Side-chain swaps in an antibody Fv against a GYD domain protein

A binder at this site must cover greasy side chains while accommodating the charged and polar groups mixed in among them. The mostly helical surface belongs to a GYD domain-containing protein from Methanotrichaceae. All structures and outcomes here come from computation, not measurement.

Target: MKNYIMLTTLTEEGSRTVKNQPERILQVNKAVESWGAKIVGQYALFGPYDFLTLLQADDDMTILKIAAELGSRGTLKTMTLPAVTIDEFVKGISE

Starting Fv: VH: QVQLVQSEAEVKKPGSSVKVSCKASGGRFDLAFVSWVRQAPGQGLEWMGGIFVLTDDTNYAQKFQGRVTITADKSTSTAYMELSSLRSEDTAVYYCARSKDWFLSPDYLALAYWGQGTLVTVSS VL: DIQMTQSPSSLSASVGDRVTITCRASQSIDIYLNWYQQKPGKAPKLLIYAADKLKSGVPSRFSGSGSGTDFTLTISSLQPEDFATYYCQQTLKLPLTFGQGTKVEIK

This is the structural model for those sequences.
Amino acid sequence: MKNYIMLTTLTEEGSRTVKNQPERILQVNKAVESWGAKIVGQYALFGPYDFLTLLQADDDMTILKIAAELGSRGTLKTMTLPAVTIDEFVKGISE
Amino acid sequence: QVQLVQSEAEVKKPGSSVKVSCKASGGRFDLAFVSWVRQAPGQGLEWMGGIFVLTDDTNYAQKFQGRVTITADKSTSTAYMELSSLRSEDTAVYYCARSKDWFLSPDYLALAYWGQGTLVTVSS
Amino acid sequence: DIQMTQSPSSLSASVGDRVTITCRASQSIDIYLNWYQQKPGKAPKLLIYAADKLKSGVPSRFSGSGSGTDFTLTISSLQPEDFATYYCQQTLKLPLTFGQGTKVEIK
């Protein structure tokens, strides 16, 4: 189980939809999970990104497929970072 | 190419129920919003309800609340509408219609694809 | 629920005429307005979504305009195949609601 941080920027079209129908974010989340990721946390942001989503998946290809599915519709763009927890990092460096 | 094929016309007695099927092919059925829309002879379109296939979340027009049940089976790409306690005024053509598979696009609830319609006749 | 009111209920026009149909929402629906065409004995067909965007394959003589509460479908030059009933529909909120329809007859 690997950890990922997905940062999302809405396009103008995506922003209009989220403003008028914010519940559709939950529908997108269900699609993401049906494609093999687990959403561990999600936040709306101030600044250059609109959402941060904490994901877990078994392999990188699952996350790459999800990013392609989300980005192919002209409503959002993603930047995805593979990540380890601080506890995992400390343990790994300390060995 | 998305296609929607509905079950055959039915004749029903008052007080009974009807269950109409709508088999989808093509596209992303799991990401669709499927609606049921009816049209009585010589009348306009009347939205009955719909289902977000992925979540099984349903919404019904108040007029049909308590009489209509809408379900979907992702494994067979088939949606169903069941209407109970039938009356003569329920005689109509019943359409299934579905959205595209866009998530945050303003057209995801647009009824881009329509079945051929199923005539349900309720007669005593 | 959001009520949709179309006008006129029906109209007659000649081939080549410019035809306009209006649709009013009982509250603002931003751009979440669709137009459908239905010919006798056939299922409806989506023409326009998001107020002004043509569905792929729809002739360019069809156009939509408006936002908020007032919307218009325009057929710039009516053709014989445009004999149909036209419906607007809002998609901002569930339950989805249709206008009562406008029948276009060609003389």

Antibody residues are marked HC (heavy chain) or LC (light chain) and numbered sequentially along each chain; unmarked residues belong to the target. The starting Fv is initially the best design so far.

The first mutant is HC L31A/F52Y/L104R. HC Leu31 (CDR-H1) touches Trp35, HC Phe52 (CDR-H2) touches Gln27, and HC Leu104 (CDR-H3) lies among Thr17, Val18, Arg24, Val28 and Thr75. Of the two designs, the starting Fv is the better predicted binder. The pose shifts, HC Ala31 loses Trp35 and HC Arg104 only grazes the target. Lost packing may contribute, though no swap is isolated.

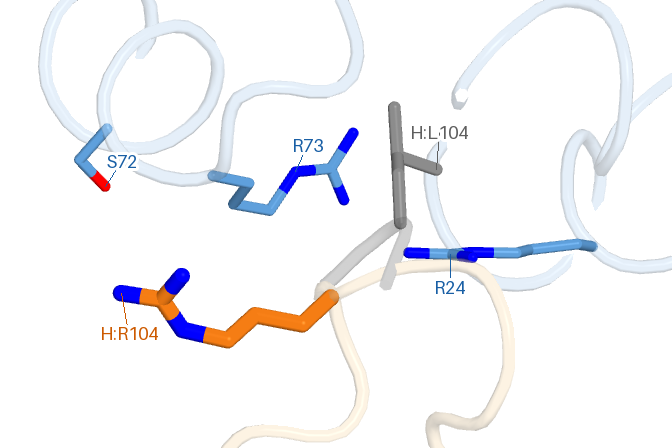
HC L104R near Arg24, Ser72 and Arg73, with the old side chain gray, the new one orange and target residues blue. Each close-up shows one of several predicted models, with close polar atoms joined by dashes; only those that persist from model to model count as bonds in the text.

HC L54D replaces a CDR-H2 leucine resting on Ala31. One would expect this mutant to bind more weakly than the starting Fv. The aspartate only brushes Ala31 and Ser34, probably giving up a nonpolar contact without finding a charged partner.

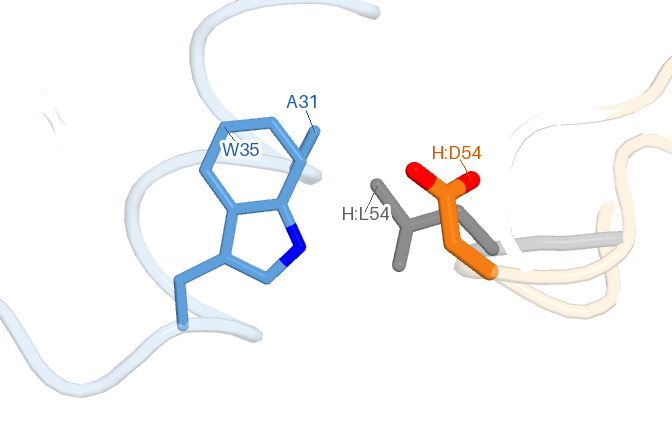
HC L54D with Ala31 and Trp35.

HC F103R replaces a CDR-H3 ring that contacts Val28, Ala31, Trp35, Leu70 and Arg73. The mutant is predicted to underperform the starting Fv badly. No reliable pose emerges; a cation plausibly suits neither this greasy patch nor the nearby Arg73.

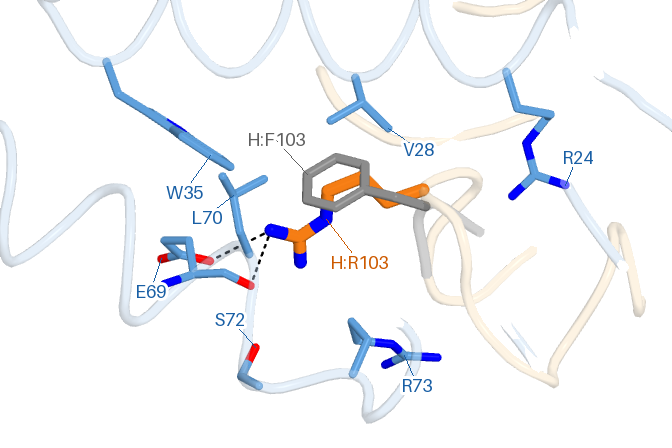
HC F103R with Arg24, Val28, Trp35, Leu70 and Arg73.

HC L104D/P106A with LC L92A alters the Leu104 packing in HC CDR-H3, that loop's proline against Glu13, and a CDR-L3 leucine whose backbone bonds to Gln21. Predicted affinity stays about level, and the starting Fv is retained. Both new HC residues make only marginal contact, while the LC backbone bond survives. HC Leu104 thus seems replaceable in this combination, perhaps because HC Leu54 and HC Ser105 gain contacts.

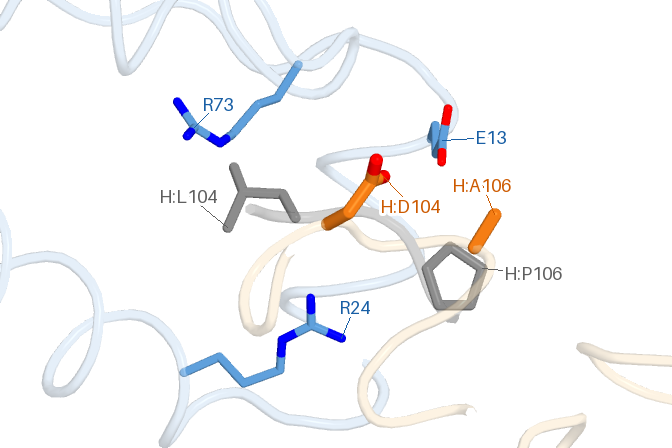
HC L104D/P106A with Glu13, Arg24 and Arg73.

HC L31K/L54Q/L104G replaces the three leucines that meet Trp35, Ala31 and the surface around Val28, respectively. Between this mutant and the starting Fv, the prediction favors the starting Fv. HC Lys31 pairs with Glu69 but sits near Arg73, and HC Arg28 loses its own Glu69 salt bridge. HC Gln54 bonds to Ser34, while HC Gly104 contributes little. The new polar contacts apparently fail to offset the losses.

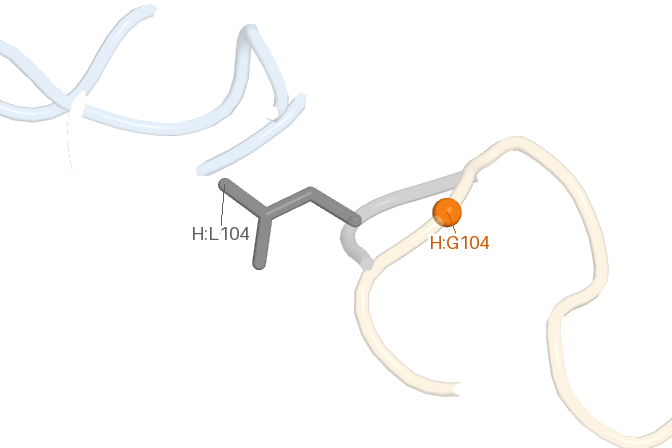
HC L104G, with no target residue close enough to be drawn.

HC D101W/F103Y changes a CDR-H3 aspartate whose backbone bonds to Arg73, along with the ring in the greasy patch. It is expected to bind about as tightly as the starting Fv and is not kept. HC Trp101 finds no steady partner, and HC Tyr103 lies against Gln27 and Val28. HC Trp102 now covers Val28, Trp35 and Leu70, so one aromatic ring may be substituting for another.

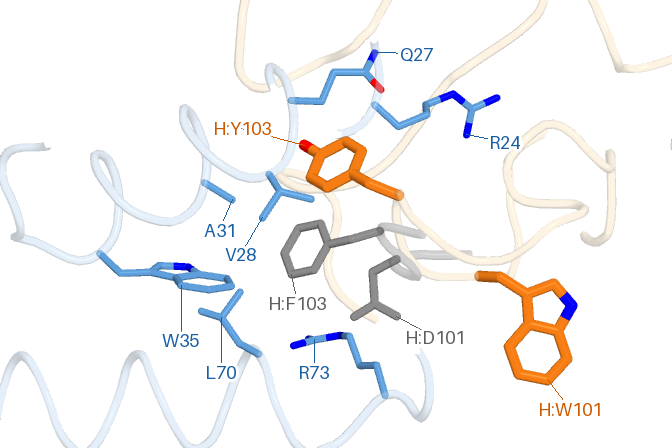
HC D101W/F103Y with Gln27, Val28, Trp35, Leu70 and Arg73.

LC L92Y changes the leucine that holds Gln21 through its backbone. The mutant is predicted to outbind the starting Fv and becomes the best design so far. The tyrosine keeps that bond and also lies against Gln21. Its broader surface probably helps, although LC Tyr32 loses a hydrogen bond to Asn20.

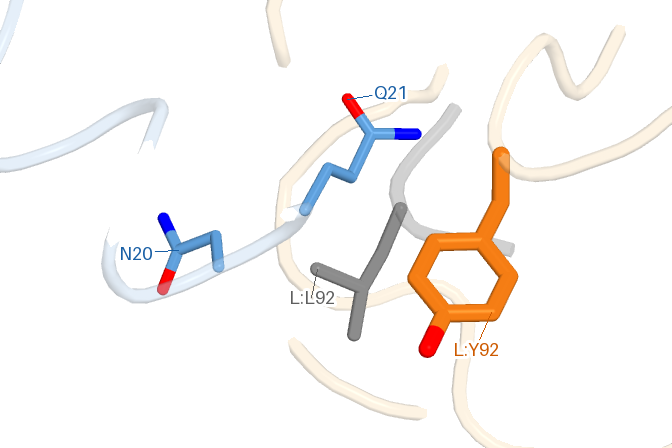
LC L92Y with Asn20 and Gln21.

HC V53A/P106D changes a CDR-H2 valine with no steady contact and the proline against Glu13. Predicted affinity rises, and both swaps are carried forward. HC Ala53 remains out of contact, while HC Asp106 forms a salt bridge with Arg16 and a backbone hydrogen bond to Glu13. These plausibly outweigh repulsion from Glu13, though neither swap is tested alone.

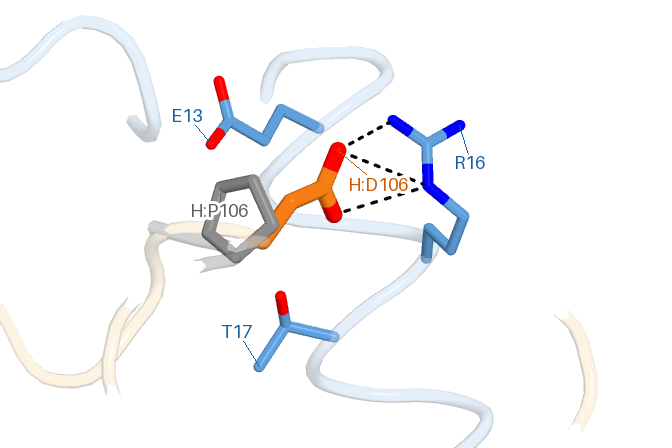
HC P106D with Glu13, Arg16 and Thr17.

HC L54D with LC K93R/L94Y changes the leucine now touching Lys30 and Ala31, plus two CDR-L3 residues without steady contacts. Of the two designs, the best so far is by far the better predicted binder. HC Asp54 bonds to Ser34, but the new LC residues add little. HC Trp102, which touches Trp35 in the best design so far, loses that contact, possibly contributing to the drop.

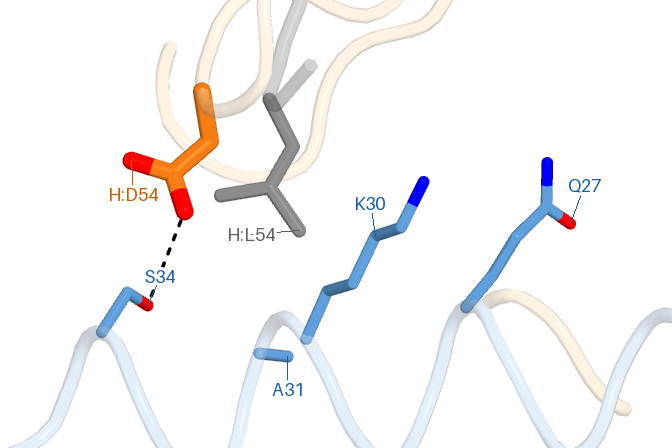
HC L54D with Gln27, Lys30, Ala31 and Ser34.

HC Y108N replaces a CDR-H3 ring lying against Arg24. One would expect much weaker binding than with the best design so far. The asparagine hydrogen-bonds to Arg24, but HC Trp102 loses Trp35 and Leu70. The ring may both cover the arginine and brace the loop, which a small amide cannot do.

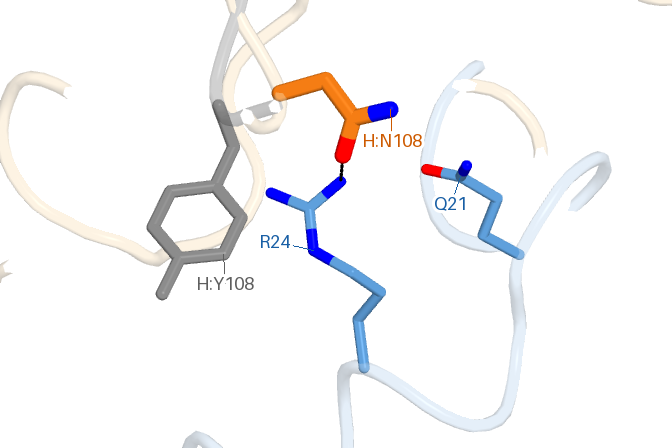
HC Y108N with Gln21 and Arg24.

HC R28Y/D57R/Y108I replaces the CDR-H1 arginine paired with Glu69, a CDR-H2 aspartate without steady contact, and the ring on Arg24. This mutant is predicted to fall far short of the best design so far. Its pose is too uncertain to interpret, though losing both a salt bridge and the ring is a plausible cause.

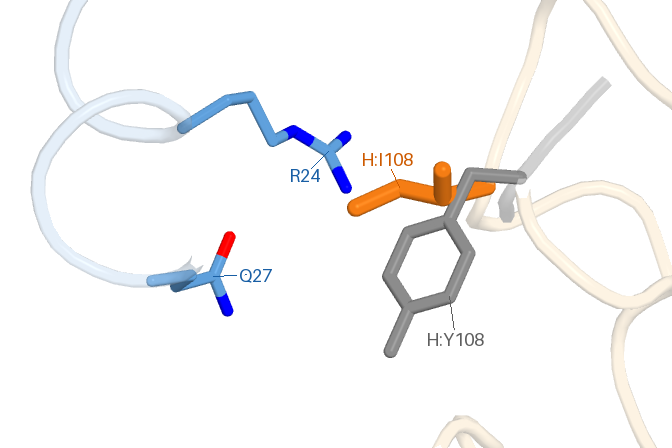
HC Y108I laid onto the earlier design's pose, with Arg24 and Gln27.

HC L54D/T55G with LC K93R changes the CDR-H2 pair touching Lys30 and Ala31, plus a lysine without steady contact. Predicted affinity goes up, making this the best design so far. Both new HC residues only skim the target and LC Arg93 has no steady partner, so their contacts do not explain the gain. Since the earlier mutants with HC L54D are predicted to be weaker, context evidently matters; glycine might let the loop accommodate the aspartate.

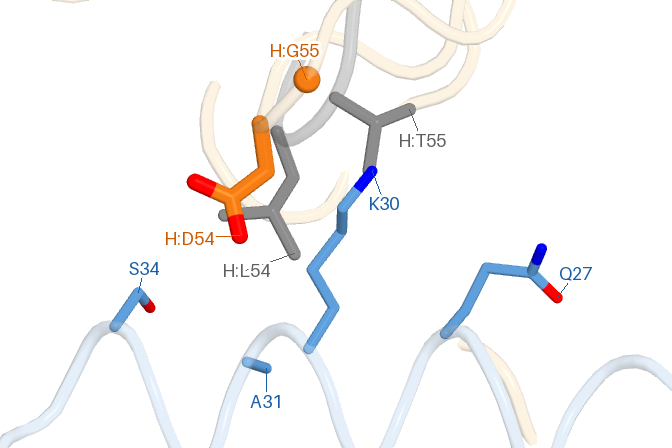
HC L54D/T55G with Gln27, Lys30, Ala31 and Ser34.

HC G55W/S105T/L109E changes the glycine near Lys30, a CDR-H3 serine grazing Glu13, Thr17 and Thr75, and a CDR-H3 leucine against Arg24. The prediction strongly favors the best design so far. HC Trp55 and HC Thr105 gain contacts, but HC Glu109 fails to engage Arg24. HC Trp102 leaves Val28, Trp35 and Leu70, a loss that probably outweighs those gains.

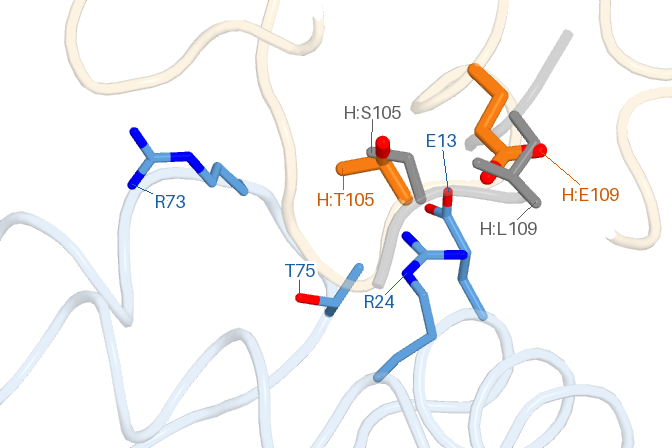
HC S105T/L109E with Glu13, Arg24, Arg73 and Thr75.

HC F52Y with LC D30L/Y32T changes the ring on Gln27 and two CDR-L1 residues, an aspartate bonded to Asn20 and a tyrosine against Asn20 and Gln21. Binding is expected to be much weaker than for the best design so far. All three positions still touch their partners, but the Asn20 hydrogen bond disappears and the pose shifts. HC Trp102 loses Trp35, Leu70 and its bond to Thr75, suggesting disruption across the interface.

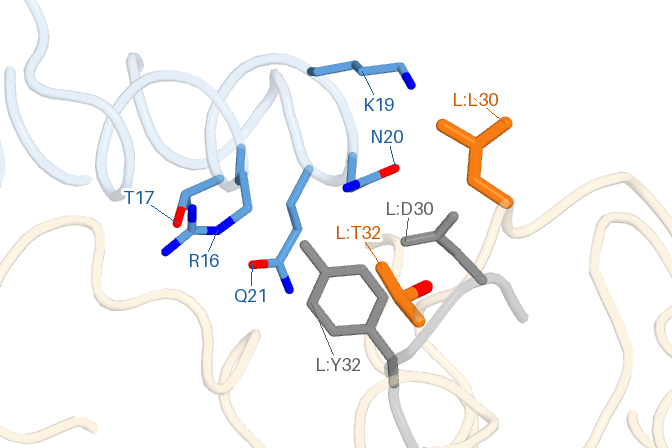
LC D30L/Y32T with Arg16, Asn20 and Gln21.

HC R28I/S105N with LC T91I changes the arginine paired with Glu69, the lightly engaged serine, and a CDR-L3 threonine whose backbone bonds to Gln21. The mutant is predicted to trail the best design so far by a wide margin. HC Asn105 bonds to Glu13, Arg24 and Arg73, and LC Ile91 keeps the backbone bond. HC Ile28 has no steady contact, so the lost salt bridge is one possible cause.

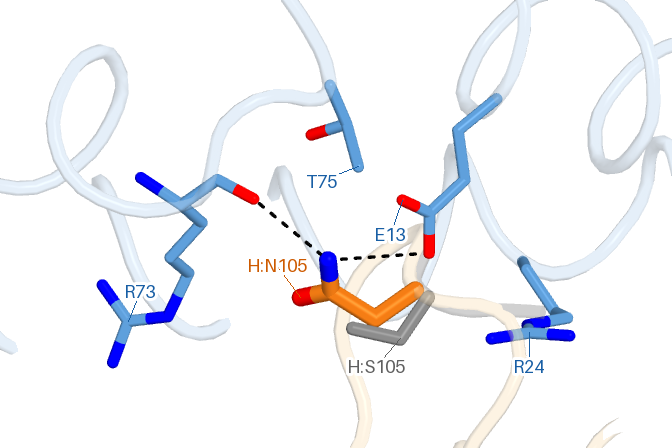
HC S105N with Glu13, Arg24, Arg73 and Thr75.

HC Y108P replaces the ring on Arg24 with proline. Predicted affinity falls sharply from the best design so far. Proline still touches Arg24, but HC Trp102 loses Trp35, as it does with asparagine here. Contact with Arg24 alone seems insufficient, consistent with the tyrosine supporting the loop.

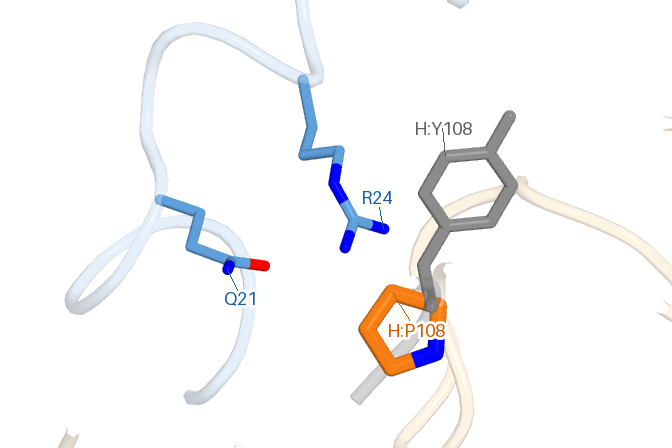
HC Y108P with Gln21 and Arg24.

HC G55V/D57F/F103W changes the glycine near Lys30, the aspartate now paired with Lys30, and the phenylalanine now against Gln27 and Val28. Of the two designs, the best so far is predicted to bind far better. The mutant has no dependable pose, leaving added bulk and the lost charge pair as conjectures.

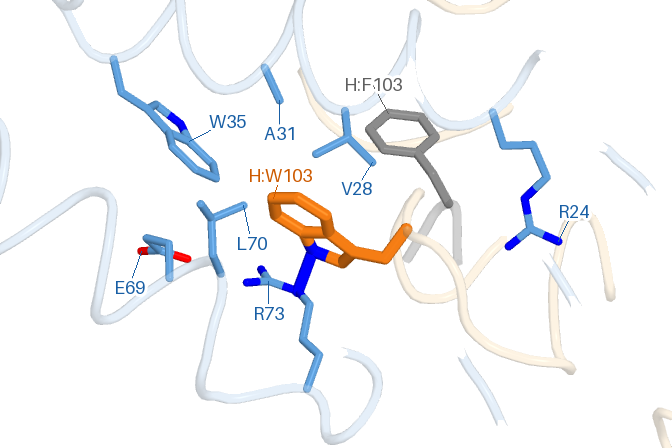
HC F103W with Arg24, Val28, Trp35, Leu70 and Arg73.

HC F103W alone enlarges the ring against Gln27 and Val28. One would expect it to bind much more weakly than the best design so far. The new indole reaches Val28, Ala31, Trp35 and Leu70, while HC Trp102 loses packing against Trp35 and Thr75. The neighboring tryptophans probably compete for one patch.

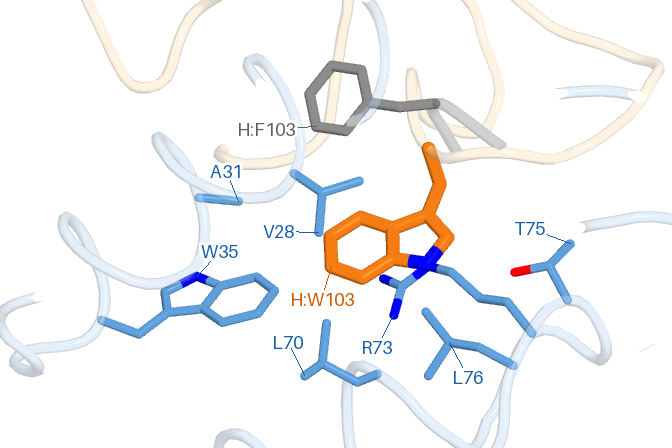
HC F103W with Val28, Ala31, Trp35, Leu70 and Thr75.

The best design overall carries HC V53A/L54D/T55G/P106D and LC L92Y/K93R. Its modelled interface is confident, and it is predicted to bind far better than the starting Fv.

Final Fv: VH: QVQLVQSEAEVKKPGSSVKVSCKASGGRFDLAFVSWVRQAPGQGLEWMGGIFADGDDTNYAQKFQGRVTITADKSTSTAYMELSSLRSEDTAVYYCARSKDWFLSDDYLALAYWGQGTLVTVSS VL: DIQMTQSPSSLSASVGDRVTITCRASQSIDIYLNWYQQKPGKAPKLLIYAADKLKSGVPSRFSGSGSGTDFTLTISSLQPEDFATYYCQQTYRLPLTFGQGTKVEIK

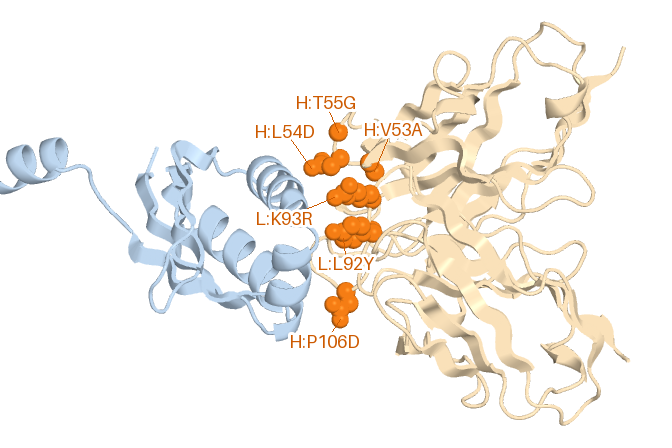
The final complex, with the target pale blue, the binder pale orange and side chains that differ from the start as orange spheres.

For this target, the predictions favor an aromatic CDR-H3 core: HC Trp102 over Val28, Trp35 and Leu70, HC Phe103 beside it, and HC Tyr108 against Arg24. HC Leu104 and HC Leu109 add nonpolar contact, though the former is replaceable in one combination. Around this core, the favored design pairs HC Arg28 with Glu69, HC Asp57 with Lys30 and HC Asp106 with Arg16. LC Asp30, LC Tyr32 and the backbones of LC Thr91 and LC Tyr92 hold Asn20 and Gln21, with tyrosine preferred over leucine at LC 92. Aspartate at HC 54 is favored only in the combination that includes HC Gly55. The predictions argue against arginine or tryptophan at HC 103, against giving up the ring at HC 108, and against adding contacts at the cost of displacing HC Trp102.